Researcher: This site on a bacterial sterol-binding protein poses the problem of covering exposed methionines and a phenylalanine while accommodating the polar and charged groups around them.

The target sequence is: MSLEDLQQKLAMKARTSPPLGKTVKFDLGADGALRIEGQTVLVDAGAPADTTITMTRVNFEKLLAGDLDPTLAFMTGKLKVAGDMGVAMKLSSLLED

The starting minibinder, 81 residues long, is: SSEEAKKLLEKYREIMAKYIKILQRFLKEGKKPSPESLEELKRAKEELEKHRNELIKKGVIVEESFDLLLKEGEKEIKEAQ

Predicted starting complex, target first:
């Protein structure tokens, strides 16, 4: 999936969830980054975020499709968190919907 | 032994996964969590800390990201009291 396709899928989830109150970045490495601000998803241009979640694009696709459990991904190193862990926990919980 | 340390680490990861789920449920309750969910979080954190101490006694290095989860639970408990 393109970064733009992933942006749209993430935006659908963000619109149906309560705002996080903080900024979250999904860092996909060479494949780019997406940023959640409130209920809006943007392509990230390298700005800092309250929480950065690092994972491969393939694993991010699985996460959005519901094919990868966020807790398991974290425990197996497929997902790494930097910054505010509480925000990451809230986001992970909402993505499981 | 190396085998004993490996088994202890696997046990710790299982307890960590349980702790994560309890913390997630606690956070979903928002600003006024029930006394039951607060007590559940406290007990899960205590169990996790006990197993972390066992790993430390055996000289096993615990990942920094797992300690961030412990710190998050401490913060949430303090804010709820």
């Amino acid at each position: 999936m393109s970064l733009e396709d992933l942006q749209q899928k993430l935006a659908m989830k963000a619109r149906t969830s309560p705002p996080l109150g903080k900024t979250v970045k999904f860092d996909l490495g060479a494949d780019g980054a997406l940023r959640i601000e409130g209920q809006t998803v943007l392509v990230d241009a390298g700005a800092p975020a309250d929480t950065t979640i690092t994972m491969t694009r393939v694993n991010f696709e699985k996460l959005l499709a519901g094919d990868l459990d966020p807790t398991l991904a974290f425990m197996t190193g497929k997902l790494k968190v930097a910054g505010d862990m509480g925000v990451a926990m809230k986001l992970s919980s909402l993505l499981e919907d | 032994s190396s085998e004993e340390a490996k088994k202890l680490l696997e046990k710790y990861r299982e307890i960590m996964a349980k702790y994560i789920k309890i913390l997630q449920r606690f956070l979903k309750e928002g600003k006024k969590p029930s006394p039951e969910s607060l007590e559940e979080l406290k007990r899960a954190k205590e169990e996790l800390e006990k197993h972390r101490n066992e790993l430390i006694k055996k000289g096993v290095i615990v990942e920094e990201s797992f300690d961030l989860l412990l710190k998050e639970g401490e913060k949430e408990i303090k804010e709820a009291q």

Modeller: Every structure and outcome here reflects how a prediction model sees the interface, and none is a laboratory measurement. The binder starts with helices 1 and 3 against the target's Phe74, Met75, Met85 and Met89. Each change is made on the best design so far, the incumbent, and judged against it.

Researcher: What does L69V, in helix 3, do in the first round?

Modeller: It is predicted to boost binding and is carried forward. Valine reaches the same target residues as leucine: Phe74, Met85 and Met89. A more compact hydrophobic side chain may simply fit better among them.

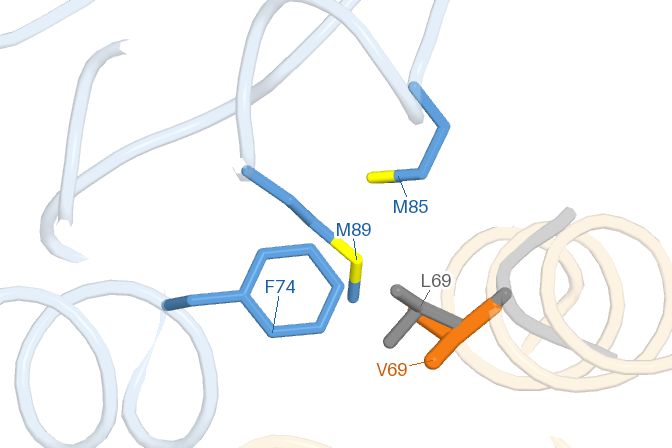
L69V beside target Phe74, Met85 and Met89, with the old side chain gray, the new one orange and target residues blue. Only one of the repeated predictions is pictured each time, with dashes for its possible hydrogen bonds; the text follows the consensus of the predictions, so the two can differ.

Researcher: And V62T, in the loop before helix 3?

Modeller: That underperforms badly in silico, so valine stays. The binder's Val62 has no stable contact with the target, yet with threonine the binder cannot be placed reliably. The contacts do not explain why.

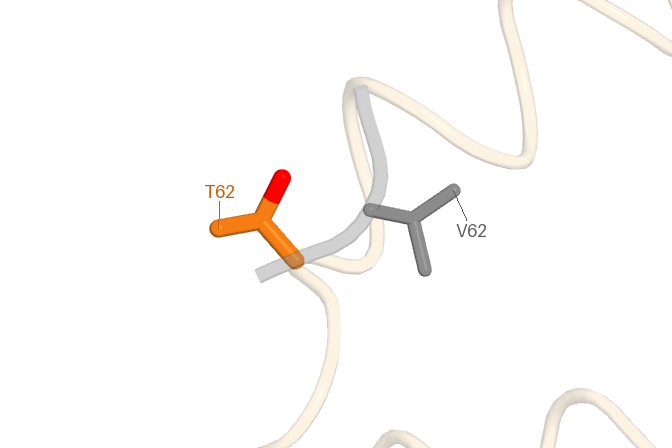
V62T, with the variant laid onto the earlier design's pose and no target residue near enough to draw.

Researcher: What about N53D, in helix 2?

Modeller: It is predicted to be neutral, and the incumbent stands. Neither side chain engages the target consistently. A hydrogen bond from binder Lys21 to target Thr71 disappears at no evident cost.

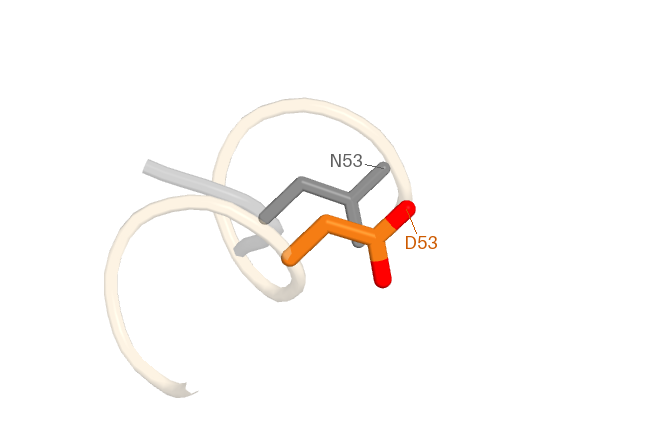
N53D, with no target residue near enough to draw.

Researcher: How does A17G, in helix 1, fare?

Modeller: The modelled interaction gets weaker, and alanine is kept. Both residues only graze target Thr71 and Met75. Binder Leu68 gains contact with target Met85, but binder Arg13 loses its hydrogen bond to the target's Met75 backbone. Glycine's flexibility may also loosen the helix.

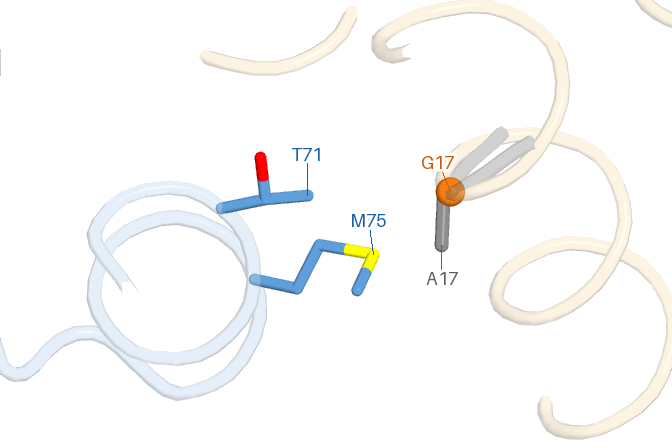
A17G near target Thr71 and Met75.

Researcher: What happens with E72H, in helix 3?

Modeller: The variant is predicted to bind more weakly and is set aside. Glutamate lies against target Met85 and Gly86, close to the similarly charged Asp84. Histidine keeps that packing without the apparent repulsion, while binder Leu27 loses touch with target Lys90. The neighbouring acids may be less of a liability than they look.

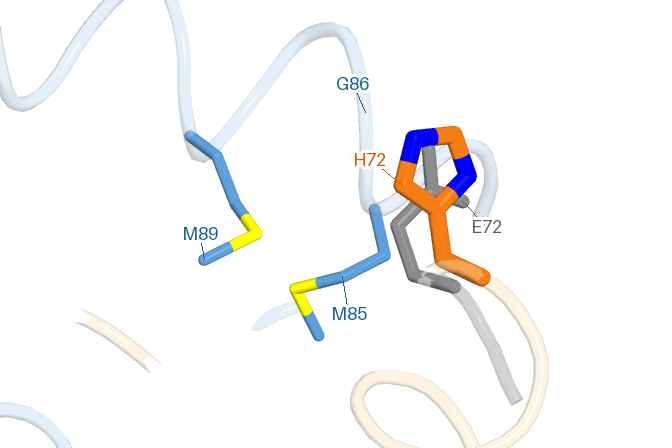
E72H with target Met85, Gly86 and Met89.

Researcher: And E72R at the same position?

Modeller: That is predicted to be strongly deleterious, so glutamate remains. Arginine could in principle pair with target Asp84, but no dependable binding arrangement emerges, leaving no new contacts to interpret.

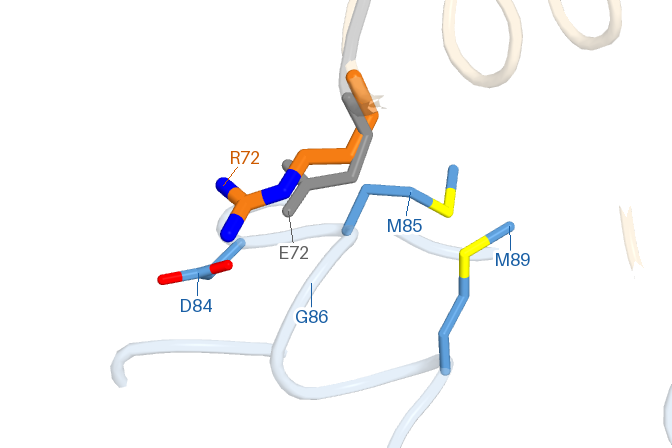
E72R with target Asp84, Met85, Gly86 and Met89.

Researcher: What does F66Y do in helix 3?

Modeller: It performs about as well as the incumbent in silico and is not adopted. Either ring rests on target Phe74 and Met75. Tyrosine adds a hydrogen bond to the Met75 backbone as binder Arg13 loses its own, so the two effects may cancel. Binder Leu68 also picks up target Met85.

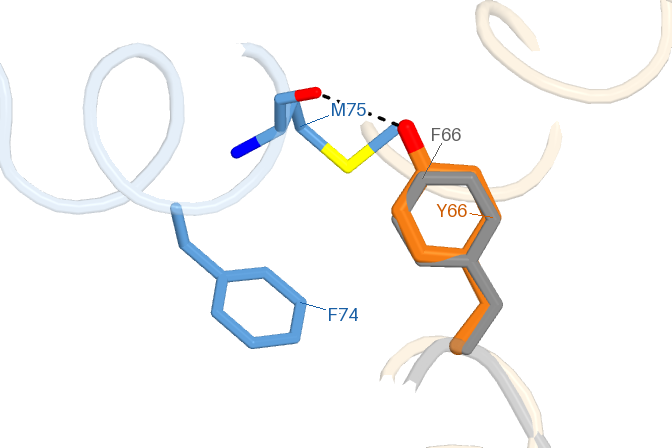
F66Y beside target Phe74 and Met75.

Researcher: How about E72M?

Modeller: It is predicted to diminish binding and is dropped. Methionine keeps glutamate's contacts with target Met85 and Gly86 and adds Met89. However, binder Leu23 parts from that same Met89, binder Leu27 from target Lys90, and binder Arg13 loses its hydrogen bond to target Met75. The local gain seems to come at the expense of helix 1.

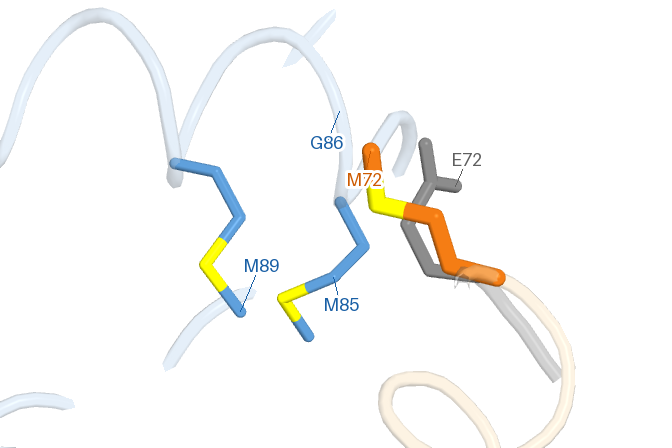
E72M with target Met85, Gly86 and Met89.

Researcher: What comes of V69Y?

Modeller: The modelled interaction gets much weaker, and valine stays. Where valine nestles among target Phe74, Met85 and Met89, tyrosine leaves the binder without a trustworthy placement. Since leucine also trails valine, space here is probably limited.

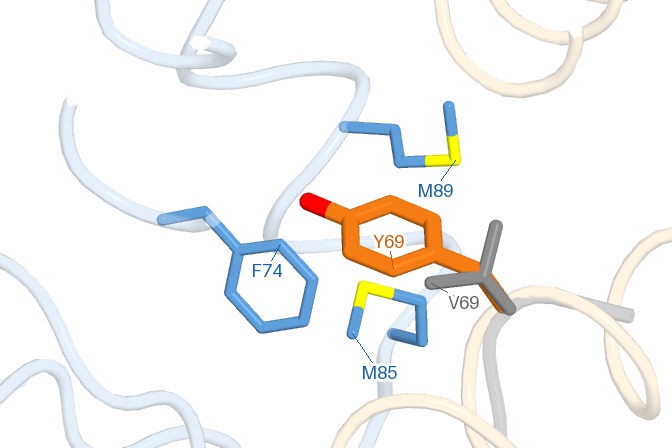
V69Y with target Phe74, Met85 and Met89.

Researcher: And Q24L, in helix 1?

Modeller: This variant outperforms the incumbent in silico and replaces it. Glutamine only brushes target Thr71, Met89 and Ser92, whereas leucine settles against Met89, although binder Ile20 gives up its contact there. A nonpolar side chain is plausibly the better partner for methionine's greasy thioether.

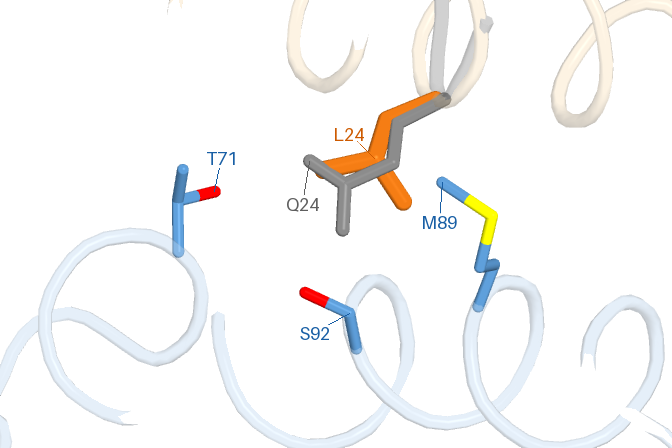
Q24L with target Thr71, Met89 and Ser92.

Researcher: What about R13I, earlier in that helix?

Modeller: It is predicted to be deleterious, so arginine is retained. Both side chains lean on target Met75, but only arginine can hydrogen-bond to its backbone. Losing that bond is the likely cost.

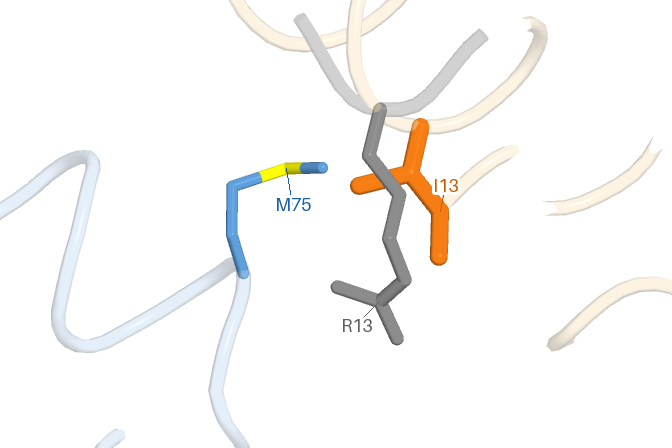
R13I beside target Met75.

Researcher: How does the round with A17L go?

Modeller: The variant is predicted to bind more tightly and becomes the incumbent. Alanine hardly reaches target Thr71 and Met75, while leucine makes real contact with Met75. Together with the glycine result, this suggests that the position rewards a helix-friendly residue with nonpolar reach.

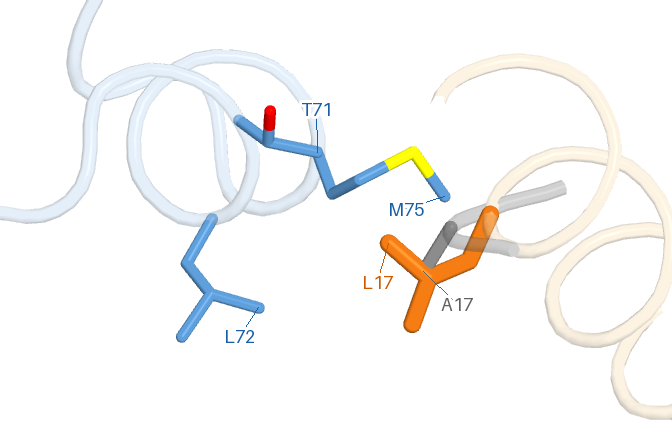
A17L with target Thr71, Leu72 and Met75.

Researcher: And I20M, a helical turn further on?

Modeller: It underperforms in silico, and isoleucine stays. Isoleucine touches target Thr71 and Phe74, and methionine adds Met75 and Met89. Binder Leu17 also gains target Thr71 and Leu72, and binder Lys21 forms a salt bridge with target Asp69. These gains do not explain the outcome, though holding a flexible methionine in place may carry a cost.

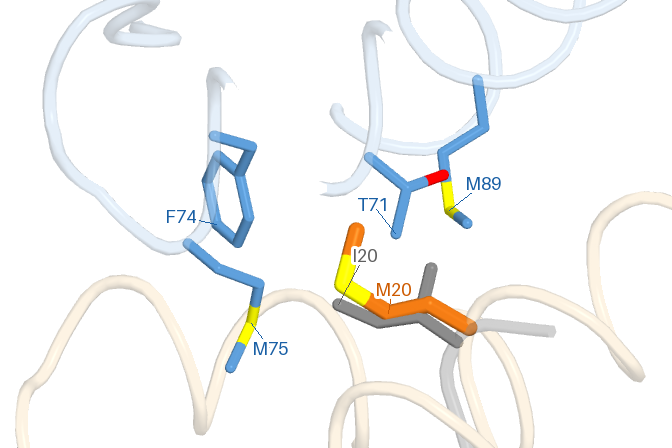
I20M with target Thr71, Phe74, Met75 and Met89.

Researcher: What does V62T do on the present incumbent?

Modeller: Here it is predicted to be beneficial, and it is kept. Valine has no lasting contact, but threonine lies against target Thr76 and forms a backbone-to-backbone hydrogen bond with target Met75. Binder Ile20 and Ile61 also gain contact with Met75, and binder Lys28 hydrogen-bonds to target Ser93. In exchange, binder Arg13 loses its bond to Met75, and binder Ile20 and Phe66 leave target Phe74.

The same change fares very poorly before Q24L and A17L are present. Those leucines may seat the binder so that its loop can engage, but their separate roles cannot be told apart.

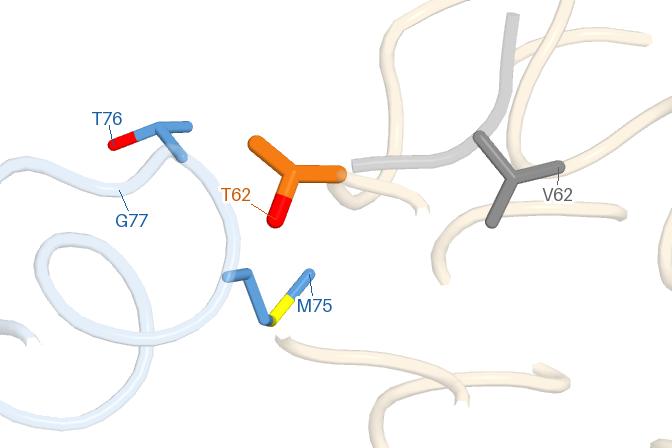
V62T with target Met75, Thr76 and Gly77, the old binder laid onto the new pose.

Researcher: What about S65P, in helix 3?

Modeller: It is predicted to diminish binding sharply and is discarded. Serine touches target Phe74 and hydrogen-bonds to its backbone. Proline contacts target Phe74 and Met75 but cannot donate that bond, and the binder shifts. Its Arg13 gains target Thr71 and a salt bridge with Asp69, while its Leu17 and Ile20 come off target Met75, and Ile20 off Thr71 too. The missing bond and proline's constrained backbone could both contribute.

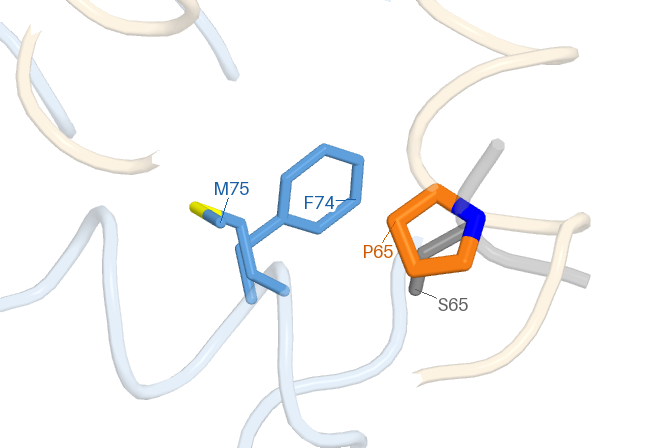
S65P beside target Phe74 and Met75.

Researcher: And E72M on this incumbent?

Modeller: The variant is predicted to bind far more weakly, so glutamate stays. Methionine holds target Met85 but loses Gly86. Binder Lys28 loses its bond to target Ser93, and binder Val69 its contact with target Met89.

Every replacement tried here falls short, perhaps because a carboxylate suits the start of the target helix at Met85 and Gly86, where backbone amides tend to be exposed. Binder Glu72 does hydrogen-bond to the Gly86 backbone in the starting design, though that bond is not evident in later incumbents.

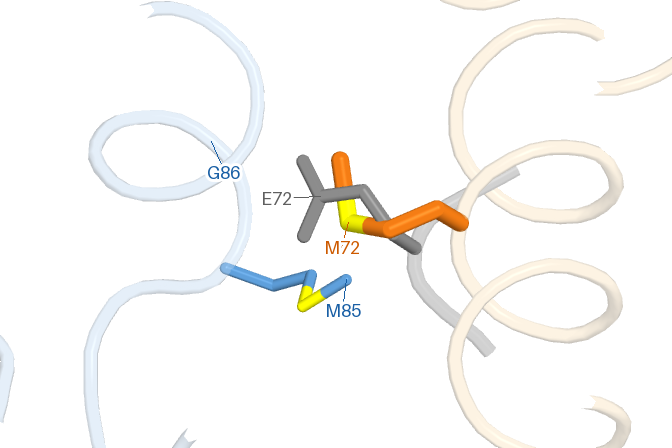
E72M beside target Met85 and Gly86.

Researcher: Which design comes out best overall?

Modeller: It is L69V/Q24L/A17L/V62T, which far outperforms the start in silico and has a confidently predicted interface.

Its sequence is: SSEEAKKLLEKYREIMLKYIKILLRFLKEGKKPSPESLEELKRAKEELEKHRNELIKKGVITEESFDLVLKEGEKEIKEAQ

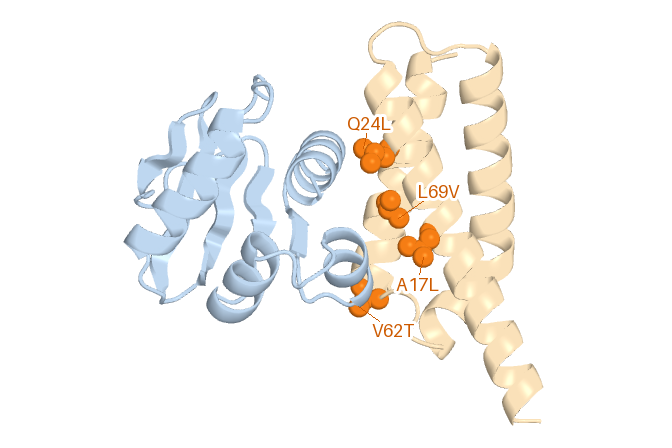
The final complex, with the target pale blue, the binder pale orange and the side chains changed by L69V/Q24L/A17L/V62T as orange spheres.

Researcher: So what does this target want from a binder?

Modeller: The predictions favor well-fitted nonpolar side chains over its hydrophobic patch. Binder Met16, Leu17, Ile20 and Ile61 cover target Met75. Binder Leu23, Leu24 and Leu27 gather around target Met89. Binder Leu68 rests on target Phe74, and a compact valine at binder position 69 spans Phe74 and Met89.

Around that patch, they favor small polar residues that meet the target's backbone: binder Ser65 at Phe74 and, with the new leucines present, binder Thr62 at Met75. Binder Lys28 bonds to target Ser93, binder Glu64 pairs with target Lys80, and glutamate is preferred at binder position 72 despite target Asp84 nearby.

On the binder, the predictions argue against glycine at 17, proline at 65, a bulky tyrosine at 69, methionine at 20, isoleucine in place of Arg13, and histidine, arginine or methionine at 72. They favor extra nonpolar bulk at 17 and 24, where the original side chains only skim the target.